Q: What chemical problem does this site pose for a binder?

A: The target, a DUF448 domain-containing protein from Actinomycetota, presents hydrophobic strand residues next to a polar helix face, with charged side chains among them. A nanobody has to cover the greasy patches while accommodating the charges. All structures and binding effects here are computed, not measured.

Q: These are the sequences, numbered sequentially along each chain rather than by an antibody scheme.

Target: MAALVIRTCIGCRKRACAAQLVRVATVTRGGAMFAVPDVARRLPGRGAWLHSDLSCLALAERRRVFGRALGCIGPIDIGPIQEHYATQHVVTQHG

Starting nanobody: QVQLQESGGGLVQAGGSLRLSCAASGSIADALMATWYRQAPGKQREWVATMIKSGSAKYASSVEGRFTLSRDNAKNTVYLQMNSLKPEDTAVYYCNLFSLKGSYWGQGTQVTVSS

Backbone model:
């Protein structure tokens, strides 16, 4: 049984239970860095947390916070996160 | 667990073409990234190309313009089309799928390009 874990959404900056958030982690391929959803919570490195709402993704994209939040120097491809949100048909607000 | 099997390797003359296949034992629709690596004798494994779910791809500079990644979700298969092959492309080619459930590797397929 995991203890209750509270994290801050990098989009809206509100606190929520980690169970309500998507963990975003990095994967490197050929020197390129990708932001990926870490549903199993198994990927190493500093993660970032984001509500599943499209509005929180949009805020995070607009503010370009993924690199900073993930501790990345240089460009990061957020395509995998964008695709995850698109395929989930996410709700546009959180409660 | 998803199992991967590469195929399509072989002997080809320089300037020729090969299409490698990476067949999965289960659905690849949830794969976030598909990657090909290669390893020549006595060399470190080299990244070749990566494709994200949308089909957007990145390539190593040594293969850009000659190699193309694609996938067919209905056949659970990822492809690497290799054109204008050079002797320097000789290697064992490995397929990797990264999904929400884990990272999966194939056994590799040998590509030999003769001059």
């Amino acid at each position: 049984m995991a203890a209750l874990v509270i994290r801050t959404c990098i989009g809206c900056r509100k606190r929520a239970c980690a169970a309500q958030l998507v963990r975003v982690a990095t994967v490197t391929r050929g020197g390129a860095m990708f932001a990926v959803p870490d549903v199993a919570r198994r990927l190493p490195g500093r993660g970032a947390w984001l509500h599943s709402d499209l509005s929180c993704l949009a805020l995070a994209e607009r503010r370009r916070v993924f690199g900073r939040a993930l501790g990345c120097i240089g460009p990061i491809d957020i395509g995998p996160i964008q695709e995850h949100y698109a395929t989930q048909h996410v709700v546009t607000q959180h409660g | 667990q998803v199992q991967l099997q590469e195929s399509g390797g072989g002997l080809v003359q320089a300037g020729g073409s090969l299409r490698l296949s990476c067949a999965a034992s289960g659905s690849i629709a949830d794969a976030l990234m598909a990657t090909w690596y290669r390893q020549a004798p006595g060399k470190q494994r080299e990244w070749v190309a990566t494709m994200i779910k949308s089909g957007s791809a990145k390539y190593a500079s040594s293969v850009e313009g000659r190699f193309t990644l694609s996938r067919d979700n209905a056949k659970n298969t990822v492809y690497l089309q290799m054109n204008s092959l050079k002797p320097e492309d000789t290697a064992v080619y490995y397929c990797n799928l990264f999904s929400l459930k884990g990272s999966y590797w194939g056994q590799g397929t040998q590509v030999t390009v003769s001059s």

Where does the nanobody sit?

A: Its CDR1 lies against target Arg29, Phe34 and Pro37, CDR2 reaches the helix at Glu83, and CDR3 covers Val27, Val36 and Leu43. Each variant makes swaps in the nanobody and is compared with the current lead, initially this sequence.

Q: What does p.Asp30Ile + p.Lys53Arg do?

A: It is predicted to bind much more tightly and becomes the current lead. Position 30, in CDR1, has no stable target contact before or after. In CDR2, Arg53 keeps the backbone hydrogen bond that lysine makes to target Glu83. The contacts don't explain the gain, and neither swap can be credited alone.

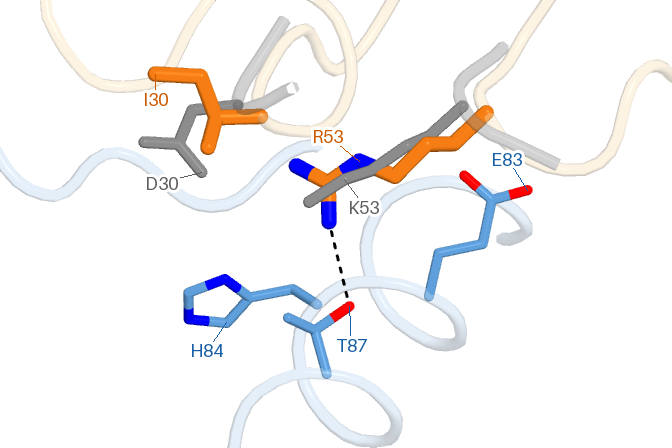
The p.Asp30Ile + p.Lys53Arg swaps near target Glu83, His84 and Thr87, with old side chains gray, new ones orange and target residues blue. Dashes in these pictures mark polar contacts in a single prediction; the text goes by what most predictions agree on, which may be fewer bonds.

Q: And p.Thr50Ser + p.Leu100Val?

A: The pair is computed to be strongly unfavorable. In the lead, CDR2's Thr50 rests on target Arg29, and CDR3's Leu100 on target Pro37 and His84. The variant has no reliable docking arrangement. Both swaps trim a packing side chain, but their effects can't be separated.

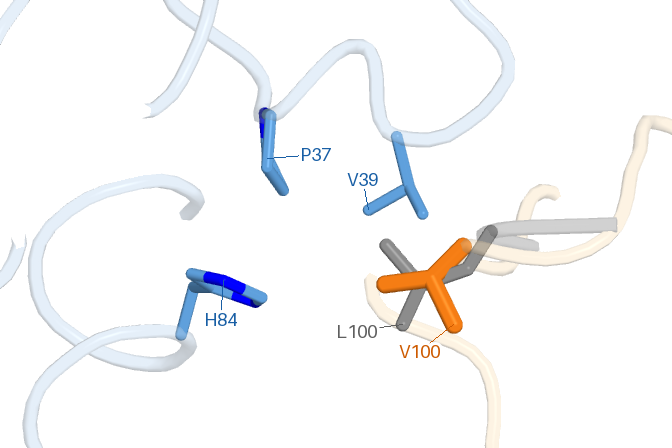
The p.Leu100Val swap with target Pro37, Val39 and His84.

Q: How does p.Asn96Thr fare in CDR3?

A: It is expected to hurt badly. Asn96 only grazes target Arg29 in the lead, yet with threonine the complex can't be placed confidently. So faint a contact doesn't explain this; perhaps branching near the backbone disturbs the base of the loop.

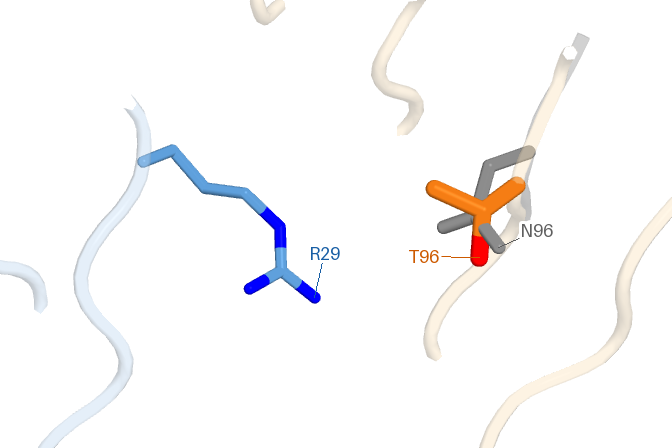
The p.Asn96Thr swap beside target Arg29.

Q: What about p.Ile30Asp + p.Ser56Gly?

A: This variant is predicted to bind more weakly. Neither position 30 nor CDR2's position 56 touches the target consistently, before or after, though binder Met33 loses its packing on target Arg29. The effect looks indirect and could come from either swap.

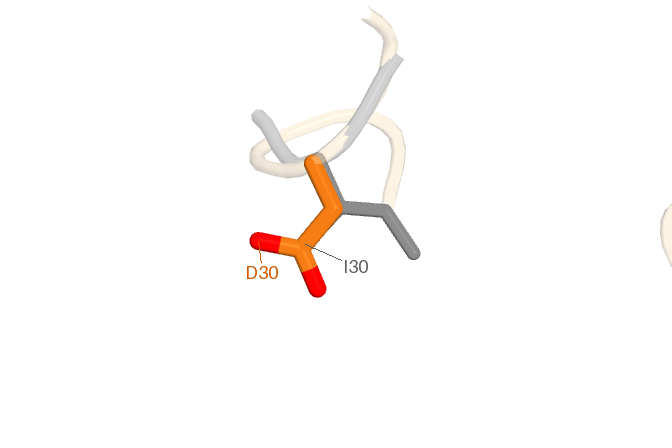
The p.Ile30Asp swap, with no target residue near enough to draw.

Q: What happens with p.Leu32Ile in CDR1?

A: It is predicted to be neutral, and the lead keeps leucine. Both isomers pack against target Pro37, suggesting that the proline ring accepts either hydrophobic shape.

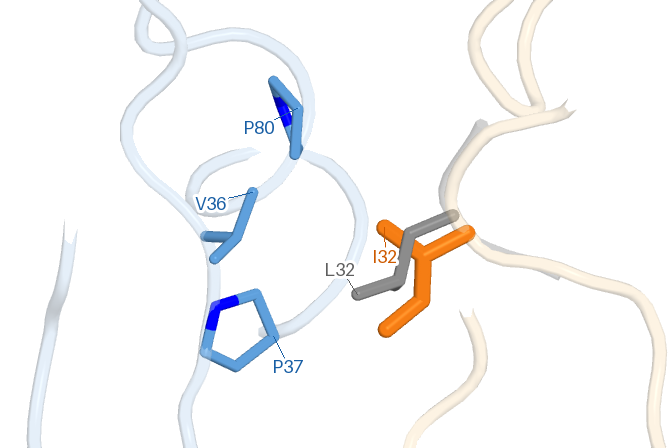
The p.Leu32Ile swap with target Val36, Pro37 and Pro80.

Q: And p.Arg53Lys + p.Phe98Trp?

A: Together they are predicted to be highly deleterious. Lys53 loses arginine's backbone hydrogen bond to target Glu83 and only brushes Glu83 and Thr87. In CDR3, Phe98 covers target Val27, Val36 and Leu43, whereas tryptophan misses Val27. Binder Leu100 also leaves target His84. The larger ring may fit poorly, but the lysine could matter as much.

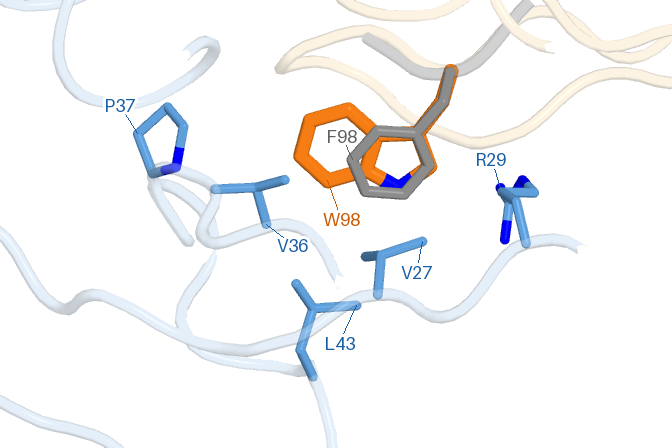
The p.Phe98Trp swap with target Val27, Arg29, Val36, Pro37 and Leu43.

Q: How does p.Leu32Asn compare with the lead?

A: Much weaker binding is predicted. Leucine sits against target Pro37, while asparagine hardly reaches it. Since isoleucine is tolerated, the likely requirement is a nonpolar surface: a proline ring offers an amide side chain no hydrogen bond.

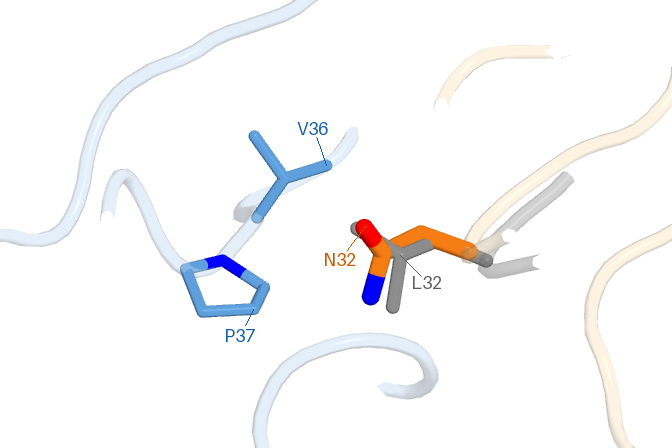
The p.Leu32Asn swap near target Val36 and Pro37.

Q: What does p.Leu100Ala do?

A: It is computed to be favorable and is carried forward. Alanine gives up leucine's contact with target His84, keeps Pro37 and gains a backbone-to-backbone hydrogen bond with Val39. Binder Ile30 now packs on target Thr87, and binder Leu32 on Glu83 and His84. In exchange, binder Ile52 leaves Glu83, and binder Arg53 and Ser54 lose their backbone hydrogen bonds to it. The smaller side chain may let CDR3 approach the target backbone while CDR1 settles onto the helix.

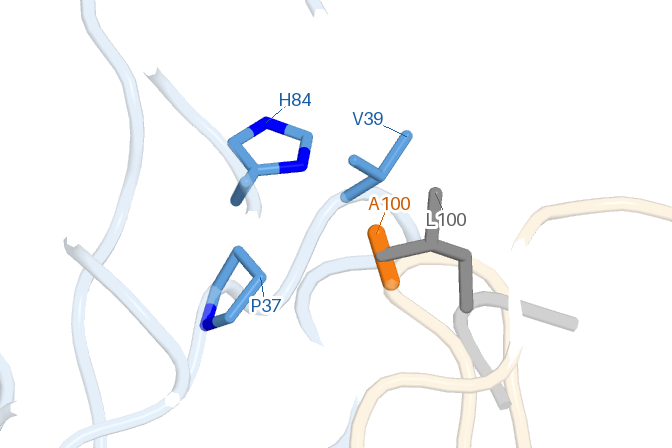
The p.Leu100Ala swap with target Pro37, Val39 and His84.

Q: What about p.Asn96Asp + p.Ala100Asn?

A: That combination is expected to hurt. Asp96 turns a glancing contact with target Arg29 into a salt bridge. Asn100 packs on target Val39 but loses alanine's backbone bond and its Pro37 contact. Binder Ile30 and Leu32 leave the helix, while binder Ile52 and Arg53 regain their earlier Glu83 contacts and Thr50 meets target Phe34. A new salt bridge doesn't guarantee a gain, though neither swap is isolated.

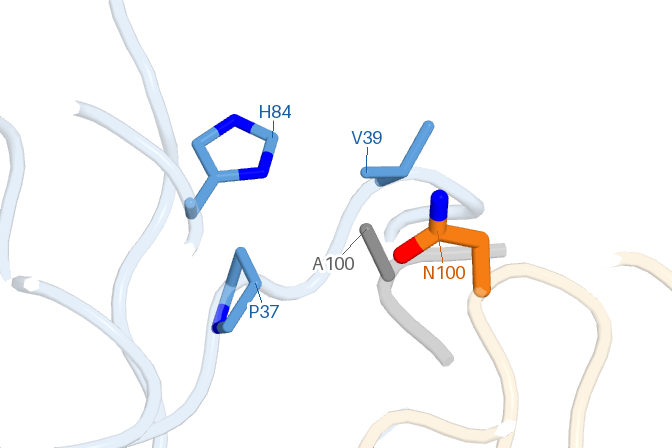
The p.Ala100Asn swap with target Pro37, Val39 and His84.

Q: And p.Lys58Val in CDR2?

A: It is predicted to bind far more weakly. Lys58 packs against target Ala32, whereas valine makes only marginal contact with Ala32 and Arg29. Lysine's long carbon chain probably provides reach that valine lacks.

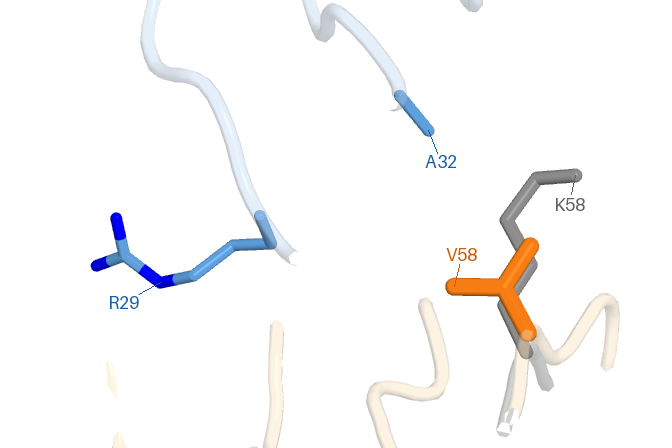
The p.Lys58Val swap near target Arg29 and Ala32.

Q: How does p.Ser54Asn fare in the same loop?

A: It is predicted to be beneficial and joins the current lead. Both serine and asparagine lie against target Glu83. Binder Arg53 gains packing on target Thr87, while binder Met33 loses Val27. The larger polar side chain may adjust how CDR2 meets the helix, though the contacts give no clear cause.

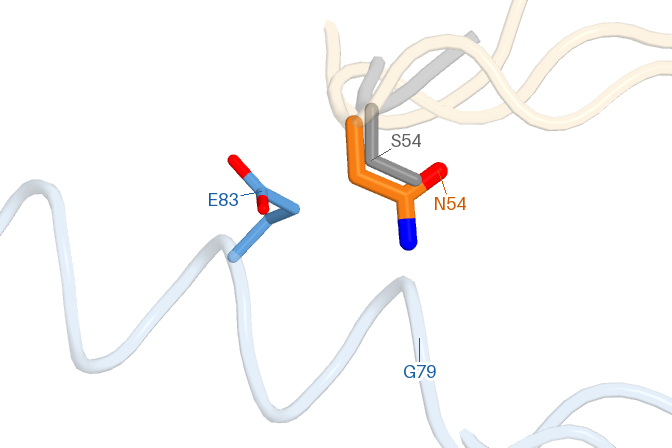
The p.Ser54Asn swap beside target Gly79 and Glu83.

Q: What comes of p.Phe98Leu?

A: The swap is computed to be very unfavorable. Phenylalanine spans target Val27, Val36 and Leu43; leucine just skims Val27 and Arg29. Binder Met33 picks up Arg29, but binder Ile30, Ala100 and Lys101 lose packing on target Thr87, Pro37 and Val39, respectively. Leucine seems too small to fill this patch and steady its neighbors.

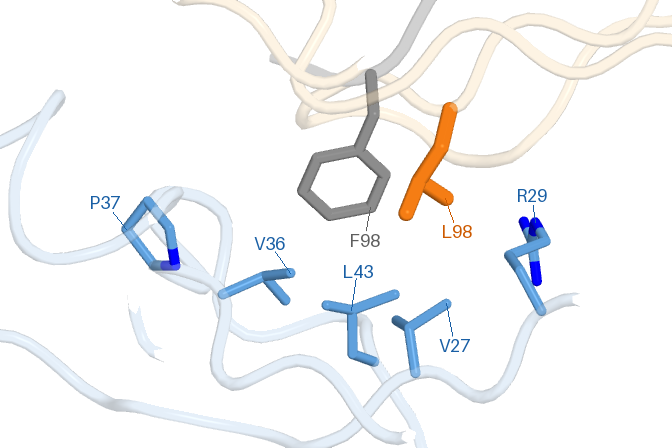
The p.Phe98Leu swap with target Val27, Arg29, Val36, Pro37 and Leu43.

Q: And p.Ile52Phe in CDR2?

A: It is predicted to be severely deleterious. Ile52 nestles against target Phe34, Gly79 and Pro80, where strand meets helix. Phenylalanine yields no dependable pose, possibly because its rigid ring overfills that junction.

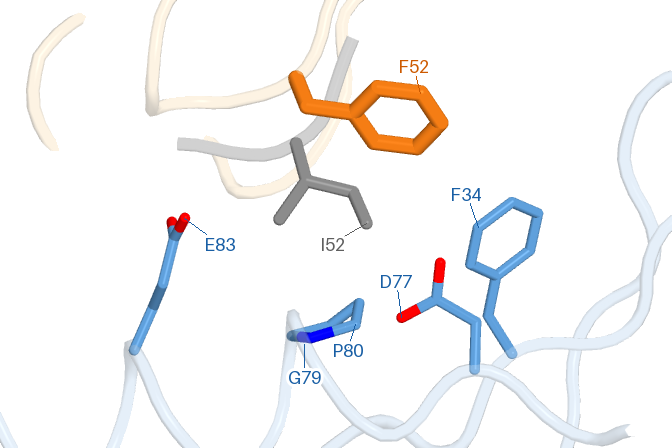
The p.Ile52Phe swap with target Phe34, Asp77, Gly79, Pro80 and Glu83.

Q: What does p.Thr50Arg do?

A: It is expected to hurt considerably. Threonine packs on target Arg29, and with arginine the binder's position becomes uncertain. A long, positive side chain could both crowd and repel the target's arginine.

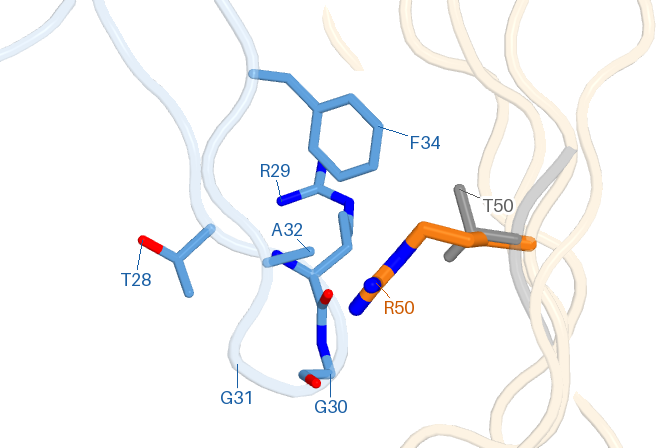
The p.Thr50Arg variant laid onto the earlier lead's pose, near target Arg29, Ala32 and Phe34.

Q: How about p.Phe98Tyr?

A: Predicted binding is essentially unchanged, so phenylalanine stays. Tyrosine keeps target Val36 and Leu43 and hydrogen-bonds to the backbone of Pro37. It loses target Val27, which binder Met33 picks up. The trade appears even, and together with the leucine result suggests that a six-membered aromatic ring suits this patch.

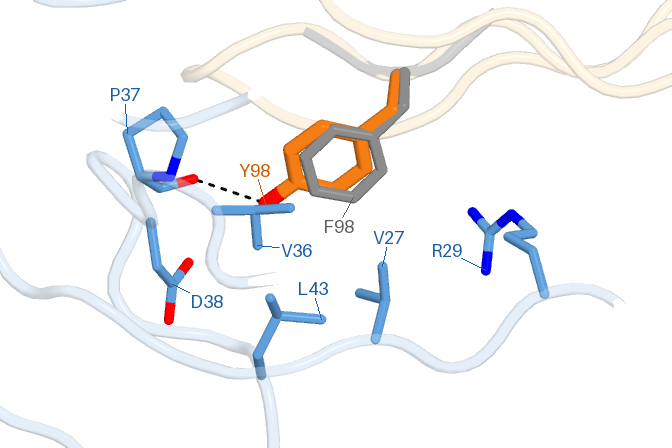
The p.Phe98Tyr swap with target Val27, Val36, Pro37 and Leu43.

Q: And p.Arg53Ser?

A: The variant is predicted to bind much more weakly. Arginine lies across target Glu83 and Thr87, while serine reaches only Glu83. Binder Ile52, Asn54 and Lys101 lose packing on target Gly79, Glu83 and Val39, respectively, although binder Met33 gains Val27 and Arg29. Arginine's reach along the helix may help seat the loop.

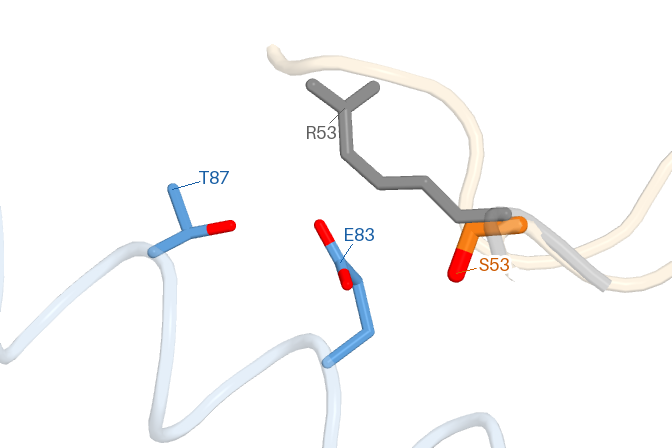
The p.Arg53Ser swap beside target Glu83 and Thr87.

Q: What happens with p.Thr35Trp in CDR1?

A: A large unfavorable effect is computed. Thr35 both packs against target Arg29 and hydrogen-bonds to it, and the tryptophan variant has no trustworthy pose. The indole removes that hydroxyl and probably needs more room than is available.

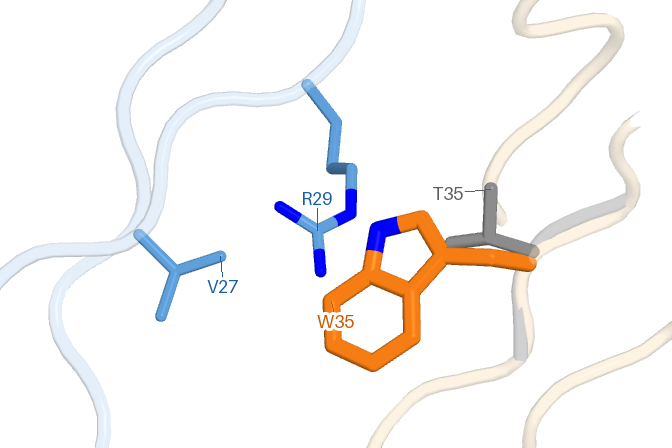
The p.Thr35Trp swap near target Val27 and Arg29.

Q: Which design comes out best overall?

A: The one carrying p.Asp30Ile + p.Lys53Arg + p.Ser54Asn + p.Leu100Ala. It is predicted to bind far more tightly than the start, with a confidently modelled interface.

Final nanobody: QVQLQESGGGLVQAGGSLRLSCAASGSIAIALMATWYRQAPGKQREWVATMIRNGSAKYASSVEGRFTLSRDNAKNTVYLQMNSLKPEDTAVYYCNLFSAKGSYWGQGTQVTVSS

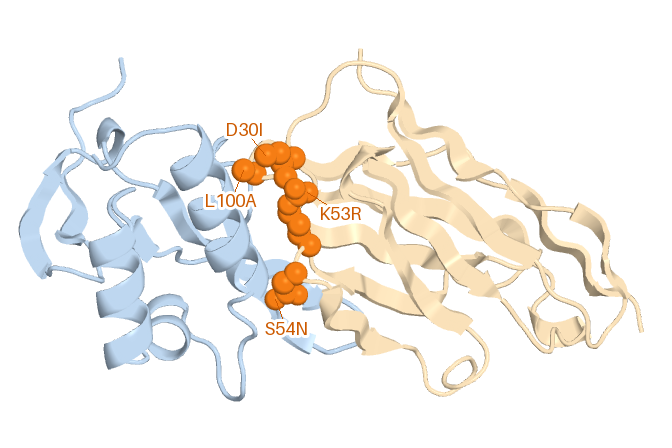
The final complex, with the target pale blue, the binder pale orange and side chains that differ from the start as orange spheres.

Q: So what does this target want from a binder?

A: The predictions favor well-fitted nonpolar side chains on its hydrophobic patches: phenylalanine or tyrosine at binder position 98 over target Val36 and Leu43, leucine or isoleucine at 32 against target Pro37, and isoleucine at 52 between target Phe34 and the helix. At 100 they favor alanine, which appears to allow backbone pairing with target Val39.

Around target Arg29, they favor the binder's compact, polar Thr35, Thr50 and Asn96, with framework Trp47 packed alongside, though that residue is never varied. Binder Lys58 supplies reach toward target Ala32. On the helix, binder Arg53 and Asn54 meet target Glu83, and binder Ile30 rests on Thr87, although its own contribution is not isolated.

The predictions argue against bulky rings at binder positions 35 and 52, arginine at 50, threonine at 96, asparagine at 32, leucine at 98, and short side chains at 53 and 58.